# Antibody contacts with a bacterial lipoyl-binding domain

An aspartate in a glycine-rich loop marked the binding site on the target, a bacterial lipoyl-binding domain-containing protein. All structures and binding outcomes described here were computed, not measured.

Target sequence: MAFEFKLPDLGEGLEEGEIVQWLVKEGDAVTEDQPMVKVLTDKAEVEIPSPKAGTITKLHAADGDKVKVGATLVEIDEA

Starting antibody Fv: VH: EVQLVESGGGLVQPGGSLRLSCAASGFPIYEAVIHWVRQAPGKGLEWIGEILPIVGESNVHEKFKDRFTISVDKAKNSAYLQMNSLRAEDTAVYYCTRPPYITEIEEIKSVWGQGTLVTVSS VL: DIQLTQSPSSLSASVGDRVTITCRASESISLKGKNFLQWYQQKPGKAPKLLIYAGSNLQSGVPSRFSGSGSGTDFTLTISSLQPEDFATYYCQQYLRRLTFGQGTKLEIK

The predicted pose of the binder on its target:
């Protein structure tokens, strides 16, 4: 069952973040709270963890892309 | 449907401690930022701090940093305000709130709880 | 902290009046073309209710007689024709760096 994980609100009216570096790739297994991606905001670089365990099926952005809050970042096939 | 509900307020003596809860329903708390704001009787709104539940990082105003701590439990979909060394001037209604934001497909509205009263009195 | 000063601190007005409340920030709260300023309405015994975000954007469900304008350090909330339910206290709030609130403007019936 595919779960779409969206870029969460990262604070104080920020509408987007820039993908600095993916820490996972399509096909990887992930655990709950495992870091998946480094995102740069106007305020800081933040490591975004997975909220669920499963398998990464699709990454919706590449390193260097700007992503809006609420946009799908990754699809996870839940365990 | 979407709600924040504060609880844990009450009467406490000076120097005491109290833990407030902010239970979220209708959305996963990790999608949002949660702020704590207080209002003393007859006074204006005062920001205490915030937490980013997805990463668990908090930012507490310097005025409160030595006495107040903000935390989250993602499994319980709740945020918390731990208040220590309470003083009479901490008497207030305490709110938790989710700020608004716009996604490409929808407006995410601001949400405030109803507040919980903390009274610090001997 | 970024200080916000509202003017006036209190105001008496009649139903049907046009009302303007200003909010002045101690430093610019505009960044990259965005205004980090919100307006709230609060009635006694109730939680604040958001009216305006990003300086001028009306939250859905808020009556169109409310509007926000301004940039940089100077912002304005306007109520074009007061209704009986608009008598309340109004707060501006910045969210560029941490959060701060203005001291409030109490709007009373004349």
């Amino acid at each position: 069952m595919a779960f779409e994980f969206k870029l969460p609100d990262l604070g104080e009216g920020l509408e987007e973040g820039e993908i600095v570096q993916w820490l996972v790739k399509e096909g990887d297994a992930v655990t709950e709270d495992q870091p998946m991606v480094k995102v740069l905001t106007d305020k800081a670089e933040v490591e975004i963890p997975s909220p669920k365990a499963g398998t990464i099926t699709k990454l919706h952005a590449a390193d260097g892309d700007k992503v809006k809050v609420g946009a799908t970042l990754v699809e996870i096939d839940e365990a | 449907e979407v709600q924040l509900v504060e609880s844990g307020g009450g009467l406490v003596q000076p120097g005491g401690s109290l833990r407030l809860s902010c239970a979220a329903s209708g959305f996963p708390i990790y999608e949002a930022v949660i702020h704590w704001v207080r209002q003393a009787p007859g006074k204006g709104l005062e920001w205490i701090g915030e937490i980013l539940p997805i990463v668990g990082e908090s930012n507490v105003h310097e005025k409160f940093k030595d006495r107040f701590t903000i935390s989250v439990d993602k499994a319980k979909n709740s945020a918390y305000l731990q208040m220590n060394s309470l003083r009479a001037e901490d008497t207030a209604v305490y709110y938790c709130t989710r700020p608004p934001y716009i996604t490409e497909i929808e407006e995410i509205k601001s949400v405030w709880g109803q507040g919980t009263l903390v009274t610090v009195s001997s | 902290d970024i200080q916000l000063t509202q003017s006036p601190s209190s105001l008496s007005a009649s139903v049907g009046d046009r009302v303007t409340i200003t909010c002045r920030a101690s430093e610019s709260i505009s960044l990259k073309g965005k205004n980090f300023l919100q307006w709230y309405q609060q009635k006694p015994g109730k939680a604040p209710k958001l009216l305006i975000y990003a300086g001028s954007n009306l939250q859905s469900g808020v009556p169109s007689r409310f509007s926000g304008s301004g940039s940089g350090t100077d912002f304005t909330l306007t109520i074009s024709s007061l209704q009986p339910e608009d008598f309340a206290t109004y707060y501006c709030q910045q969210y560029l760096r941490r959060l701060t609130f203005g001291q409030g403007t109490k709007l009373e019936i004349k």

Heavy- and light-chain residues carry the prefixes H: and L:, and target residues have none. Numbering is sequential along each chain. Each trial was compared with its parent, the best design up to that point.

At the start, CDR-H1 and CDR-H3 met the aspartate, Asp9, while CDR-H2 lay against Phe5, Pro8, Leu10 and Pro49. The light chain contacted Glu12, Gly13, Glu15 and Asp42.

## The light chain and CDR-H3

In trial 1, L:K34H with L:L99M seemed to diminish predicted affinity. L:Lys34 had formed a salt bridge with Glu15, which a mostly neutral histidine would be unlikely to preserve, and L:Leu99 had only grazed Glu12. The variant could not be placed reliably on the target, so this explanation remained tentative.

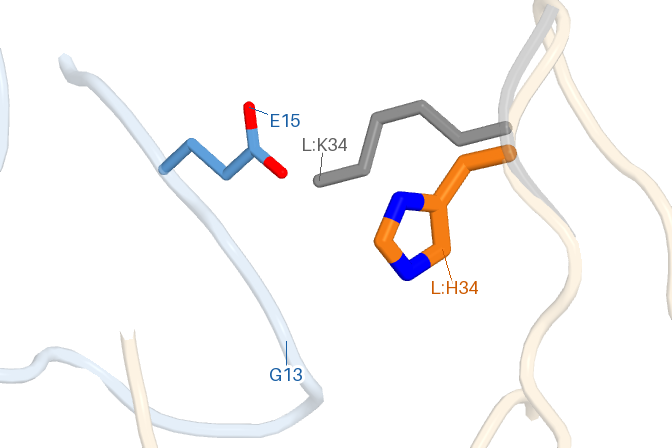
L:K34H is shown with Gly13 and Glu15, with the old side chain gray, the new one orange and target residues blue. In every panel, a dashed line is a polar contact in that particular model; the text follows the consensus of the predictions, so the two can differ.

In trial 2, H:T103V with L:L96K was expected to leave affinity about the same. H:Val103 extended the threonine's Gly70 contact to Val69, and L:Lys96 made a backbone hydrogen bond to Lys43, which the leucine had scarcely reached. These contacts brought no evident net benefit, and neither mutation was kept.

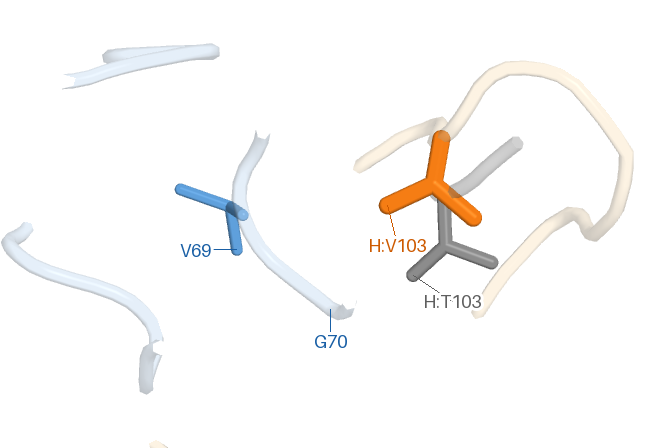
H:T103V is shown with target Val69 and Gly70.

## CDR-H2 and the surface around Leu10

In trial 3, the H:V55F variant far outperformed the parent in predicted binding. H:Val55 had only skimmed Val46, Glu47 and Pro49, whereas H:Phe55 packed against Leu10, Ile48 and Pro49. The larger ring probably buried a hydrophobic patch that valine was too short to cover. H:Ile54 also gained contact with Pro51, and framework H:Lys74 a salt bridge with Glu32. The mutation was carried forward.

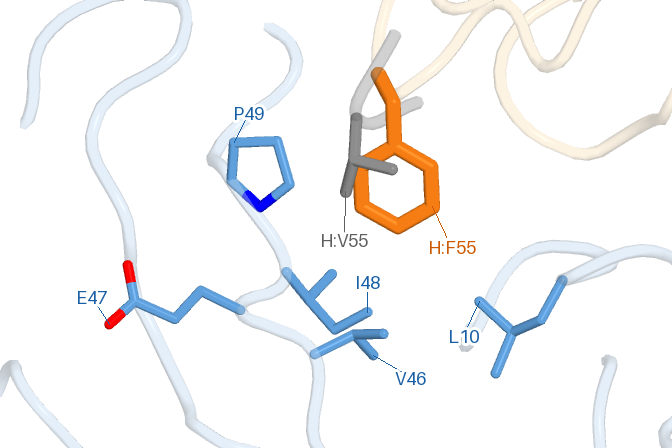
H:V55F is shown with target Leu10 and Val46 through Pro49.

In trial 4, H:V33L with H:F55V appeared to reduce modelled affinity sharply. H:Leu33 rested on Gly11, where the valine had rested on Asp9. H:Val55 gave up the ring's packing, the neighbouring gains at Pro51 and Glu32 disappeared, and H:Glu50 lay near the like-charged Glu12. Given trial 3, removal of the ring was the likelier cause.

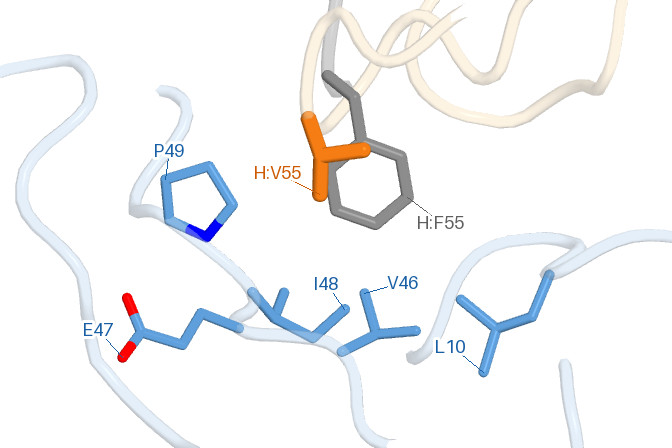
H:F55V is shown with target Leu10 and Val46 through Pro49.

In trial 5, H:L52N was expected to lower affinity greatly. H:Leu52 had packed against Leu10; the asparagine instead hydrogen-bonded to the Asp9 backbone, and H:Glu104 lost contact with Lys68. The polar bond apparently could not repay the loss of hydrophobic cover on Leu10.

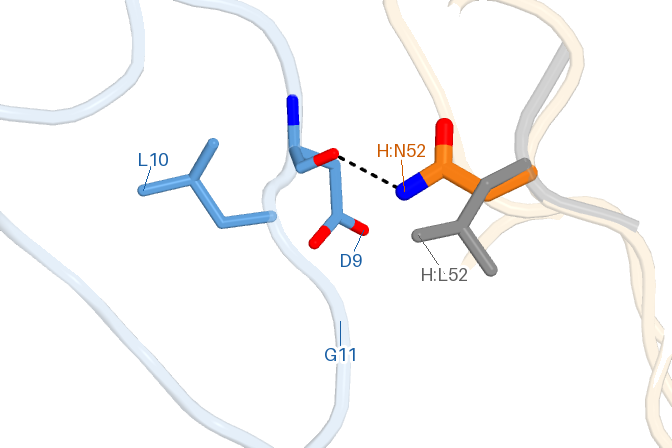
H:L52N is shown with target Asp9, Leu10 and Gly11.

## CDR-H1 and the Asp9 backbone

In trial 6, predicted binding of the H:E31Y and H:T103Y variant fell far below the parent's. H:Glu31 had bonded to Asp9 backbone to backbone, and H:Thr103 had brushed Val69. The antibody now adopted a different pose: H:Tyr31 bonded to the Leu10 backbone and contacted Val46, while H:Tyr103 met Leu23, Val24 and Gln34 and bonded to the Pro35 backbone. One or both rings may have been too bulky for the original arrangement.

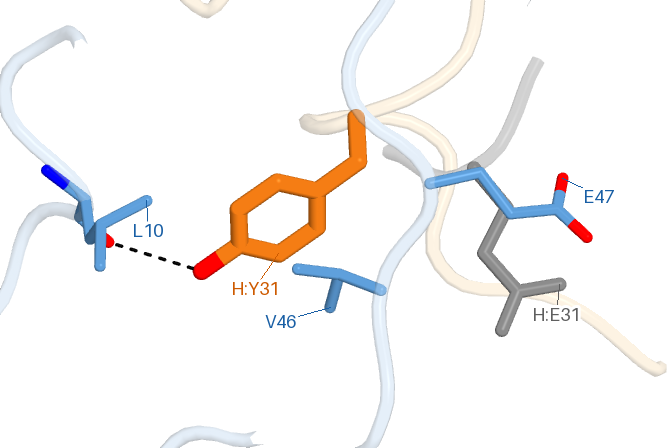
H:E31Y is shown with target Leu10, Val46 and Glu47, with the old binder laid onto the new pose.

In trial 7, H:E31K seemed to diminish computed affinity severely. No dependable pose emerged, leaving the fate of the Asp9 bond unknown. That bond did not involve the glutamate side chain, so it did not explain the result; repulsion from Lys6 was one possibility.

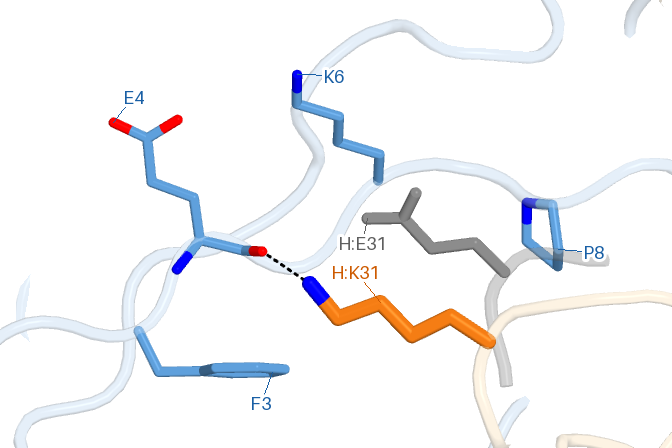
H:E31K is shown with target Phe3, Glu4, Lys6 and Pro8.

## The hydrophobic patch and flanking loops

In trial 8, H:F55V with L:K34L was predicted to lower affinity substantially. The ring's packing was again lost, along with the Pro51 and Glu32 contacts that accompanied it. L:Leu34 hardly reached Glu15, whereas the lysine had paired with its charge and bonded to the Gly13 backbone. Both changes plausibly contributed.

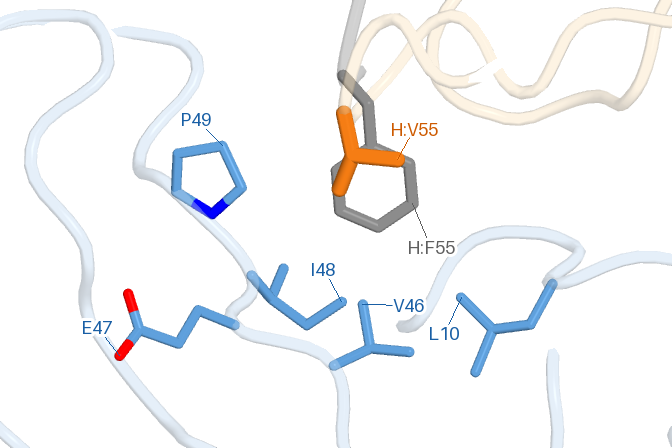
H:F55V is shown beside target Leu10, Val46, Ile48 and Pro49.

In trial 9, the H:T103V variant's modelled binding paralleled the parent's. The threonine's slight contact with Val69 gave way to no stable contact, while L:Lys34 gained packing against Glu15. As in trial 2, the hydroxyl appeared dispensable. The parent was retained.

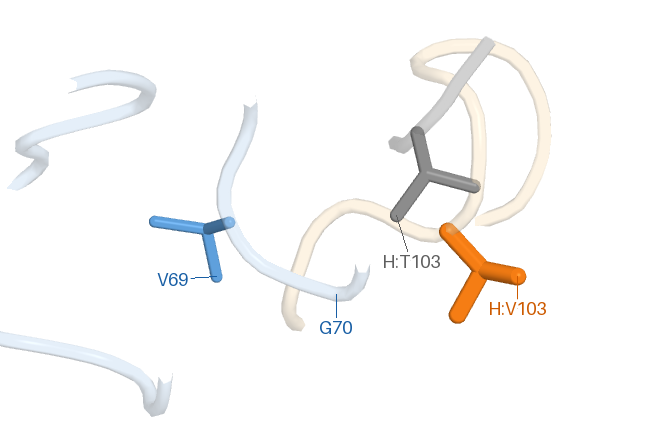
H:T103V is shown beside target Val69 and Gly70.

In trial 10, H:V33H with H:L52Y seemed to weaken predicted affinity. H:His33 kept the Asp9 contact, and H:Tyr52 covered Gly11 as well as Leu10. H:Ile105 replaced H:Glu104 against Lys68, L:Lys34 settled onto Glu15, and H:Lys74 lost its Glu32 salt bridge. These mixed changes did not clearly explain the decline.

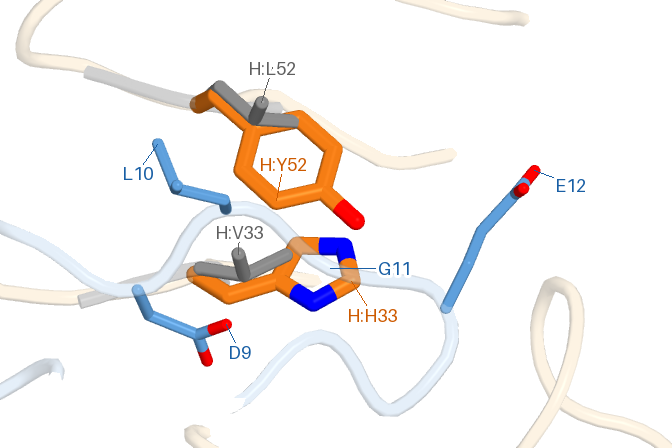
H:L52Y and H:V33H are shown with target Asp9 through Glu12.

## The heavy-chain loops around Asp9

In trial 11, H:I34M with H:P99N was expected to raise affinity. H:Pro99 had only grazed Asp9, whereas H:Asn99 hydrogen-bonded to it, supplying a donor that proline lacks. L:Lys34 also gained packing against Glu15. Neither H:Ile34 nor H:Met34 held a steady target contact, so the asparagine offered the more direct explanation, although its effect was not isolated. Both mutations were carried forward.

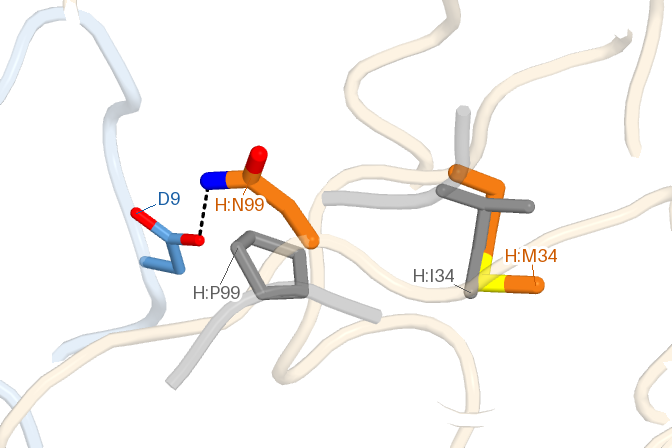
H:P99N and H:I34M are shown with target Asp9.

In trial 12, the H:V33R and H:T103V variant far underperformed the parent in computed binding. H:Arg33 replaced packing against Asp9 with a salt bridge, but H:Glu31, H:Asn99 and H:Tyr101 all lost their Asp9 contacts. H:Val103 met Lys6 instead of Val69 and Gly70, and new backbone bonds to Gly70 and Glu12 did not compensate. Because H:T103V had been neutral earlier, crowding by arginine was the probable cause.

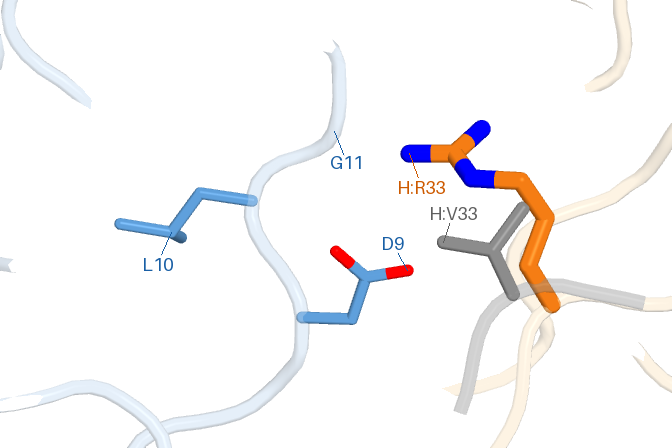
H:V33R is shown with target Asp9, Leu10 and Gly11.

In trial 13, H:F55V with H:N99P appeared to cut predicted affinity steeply. The reversions removed both the aromatic packing around Leu10 and the asparagine's bond to Asp9. H:Ile54 left Pro51, H:Lys74 left Glu32, and H:Glu50 again approached Glu12. The remaining H:Met34 evidently could not offset these changes.

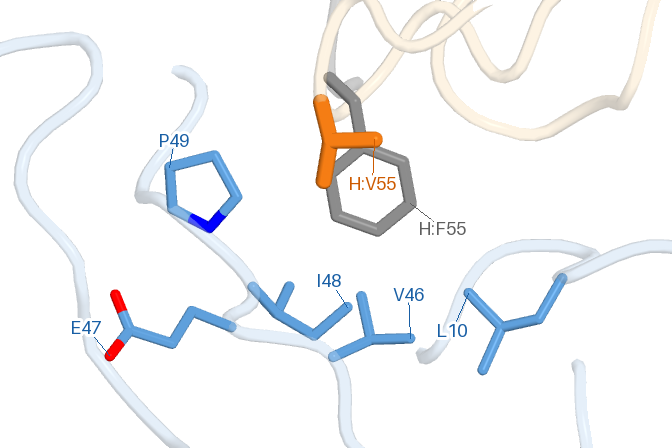
H:F55V is shown with target Leu10 and Val46 through Pro49.

## The surface from Phe3 to Asp9

In trial 14, H:Y30V with H:V33L was expected to increase affinity. H:Val30 retained the tyrosine's contacts with Phe5 and Pro51, and H:Leu33 retained the valine's with Asp9. H:Pro28 now reached Phe3, while H:Glu31 met Phe5 and bonded to the Lys6 backbone, although H:Lys74 lost its Glu32 salt bridge. The smaller H:Val30 may have let CDR-H1 settle closer to this strand. Both mutations were carried forward.

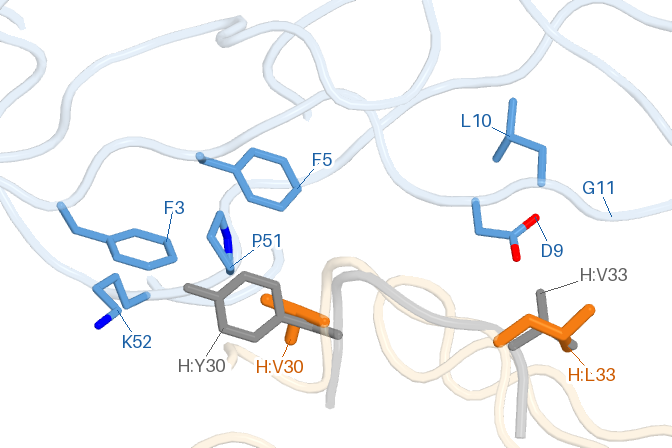
H:Y30V and H:V33L are shown with target residues including Phe3, Phe5, Asp9 and Pro51.

In trial 15, the H:V30Y and H:N99P variant's predicted binding underperformed the parent's. H:Tyr30 still touched Phe5 and Pro51, but the new contacts of H:Pro28 and H:Glu31 vanished, and H:Pro99 lost the Asp9 bond. Since H:Leu33 remained, leucine alone seemed insufficient to sustain the closer CDR-H1 fit.

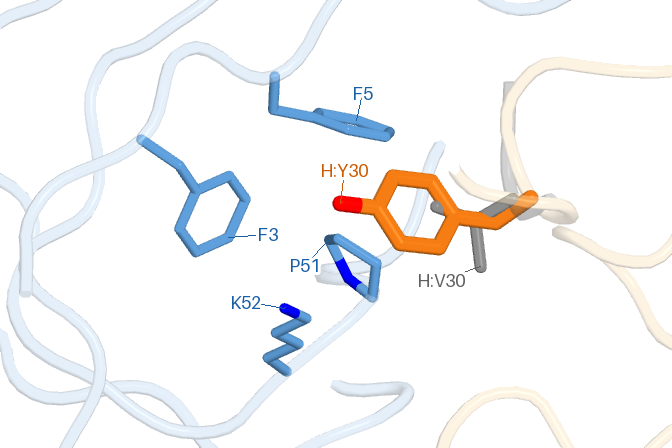
H:V30Y is shown with target Phe3, Phe5, Pro51 and Lys52.

In trial 16, H:L33A with H:I105T seemed to diminish modelled affinity greatly. H:Ala33 still touched Asp9, but H:Asn99 and H:Tyr101 lost their hold on it, and L:Leu31 left Gly13. H:Thr105 gave up the isoleucine's packing against Lys68 and Ala71. The smaller side chains probably removed nonpolar support, though their shares could not be separated.

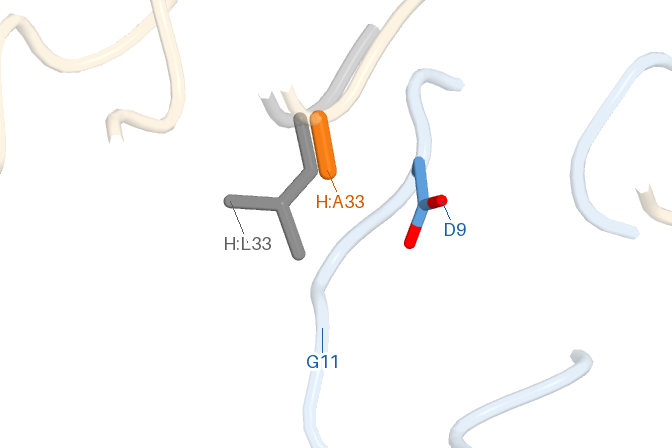
H:L33A is shown with target Asp9 and Gly11.

In trial 17, H:N99K was expected to lower affinity sharply. A salt bridge replaced the hydrogen bond to Asp9 and L:Arg97 met Glu12, but H:Leu33 lost contact with Asp9, as did H:Ile105 with Lys68. As in trial 12, a long cationic side chain appeared to reach the aspartate at the expense of the surrounding fit.

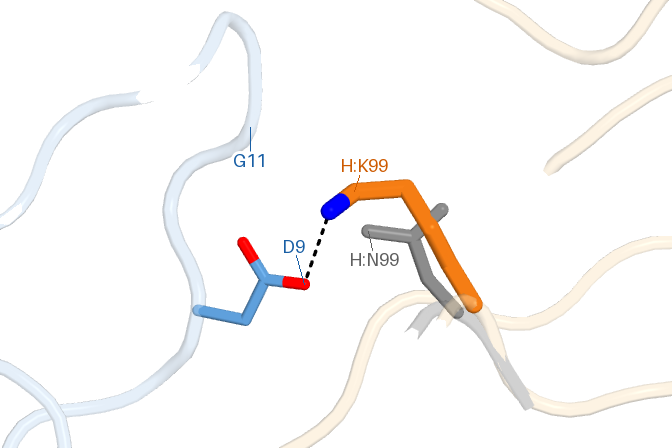
H:N99K is shown with target Asp9 and Gly11.

In trial 18, the H:V30Y and H:F55V variant trailed far behind the parent in predicted binding. H:Tyr30 kept Phe5 and Pro51, but H:Pro28 and H:Glu31 lost the same contacts as in trial 15. H:Val55 retained only Pro49, releasing Leu10, Val46 and Ile48. The fit therefore seemed to loosen at both CDR-H1 and CDR-H2.

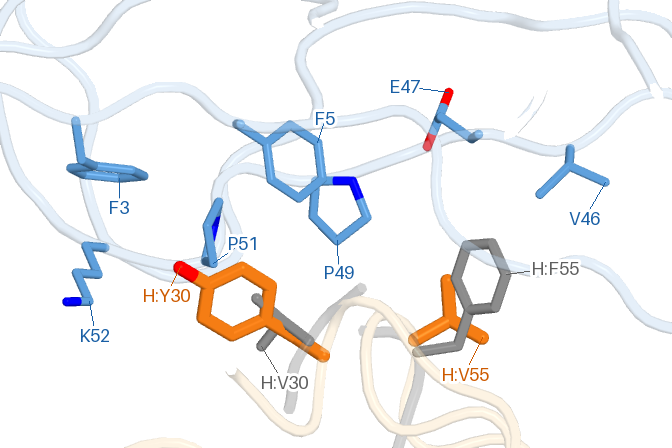
H:V30Y and H:F55V are shown with target residues including Phe3, Phe5, Val46, Pro49 and Pro51.

## The complete interface

The best design came from trial 14 and carried H:Y30V, H:V33L, H:I34M, H:V55F and H:P99N, with an unchanged light chain. Its interface was modelled with confidence, and its predicted binding far exceeded that of the starting antibody.

Final antibody Fv: VH: EVQLVESGGGLVQPGGSLRLSCAASGFPIVEALMHWVRQAPGKGLEWIGEILPIFGESNVHEKFKDRFTISVDKAKNSAYLQMNSLRAEDTAVYYCTRNPYITEIEEIKSVWGQGTLVTVSS VL: DIQLTQSPSSLSASVGDRVTITCRASESISLKGKNFLQWYQQKPGKAPKLLIYAGSNLQSGVPSRFSGSGSGTDFTLTISSLQPEDFATYYCQQYLRRLTFGQGTKLEIK

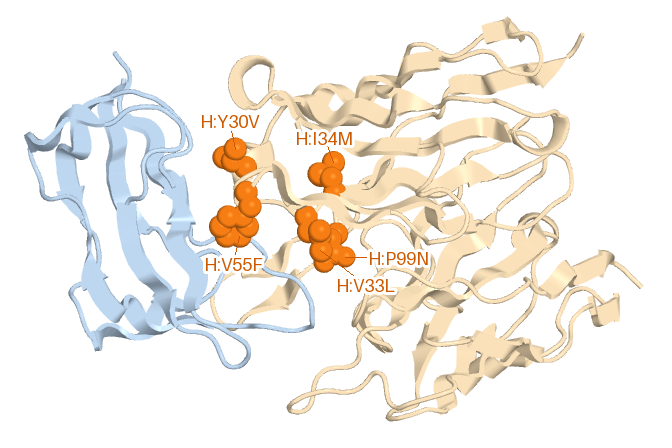
The final complex is shown with the target pale blue, the binder pale orange and the side chains that differ from the start as orange spheres.

The predictions most clearly favoured hydrophobic cover around Leu10, with an aromatic ring at H:55 reaching Val46, Ile48 and Pro49, leucine at H:52, and H:Ile54 alongside. Around Asp9 they favoured close, neutral partners: a short hydrogen-bond donor at H:99 and a medium aliphatic side chain at H:33, with H:Glu31 retained. Compact valine at H:30 and nonpolar isoleucine at H:105 were also preferred, as was lysine at L:34 opposite Glu15, although the evidence for these and for H:33 came only from paired mutations. H:103 tolerated threonine or valine.

The predictions disfavoured valine at H:55, asparagine at H:52, charge reversal at H:31 and long cationic side chains beside Asp9. On this target, an added salt bridge or hydrogen bond was not predicted to help when it displaced the packing around it.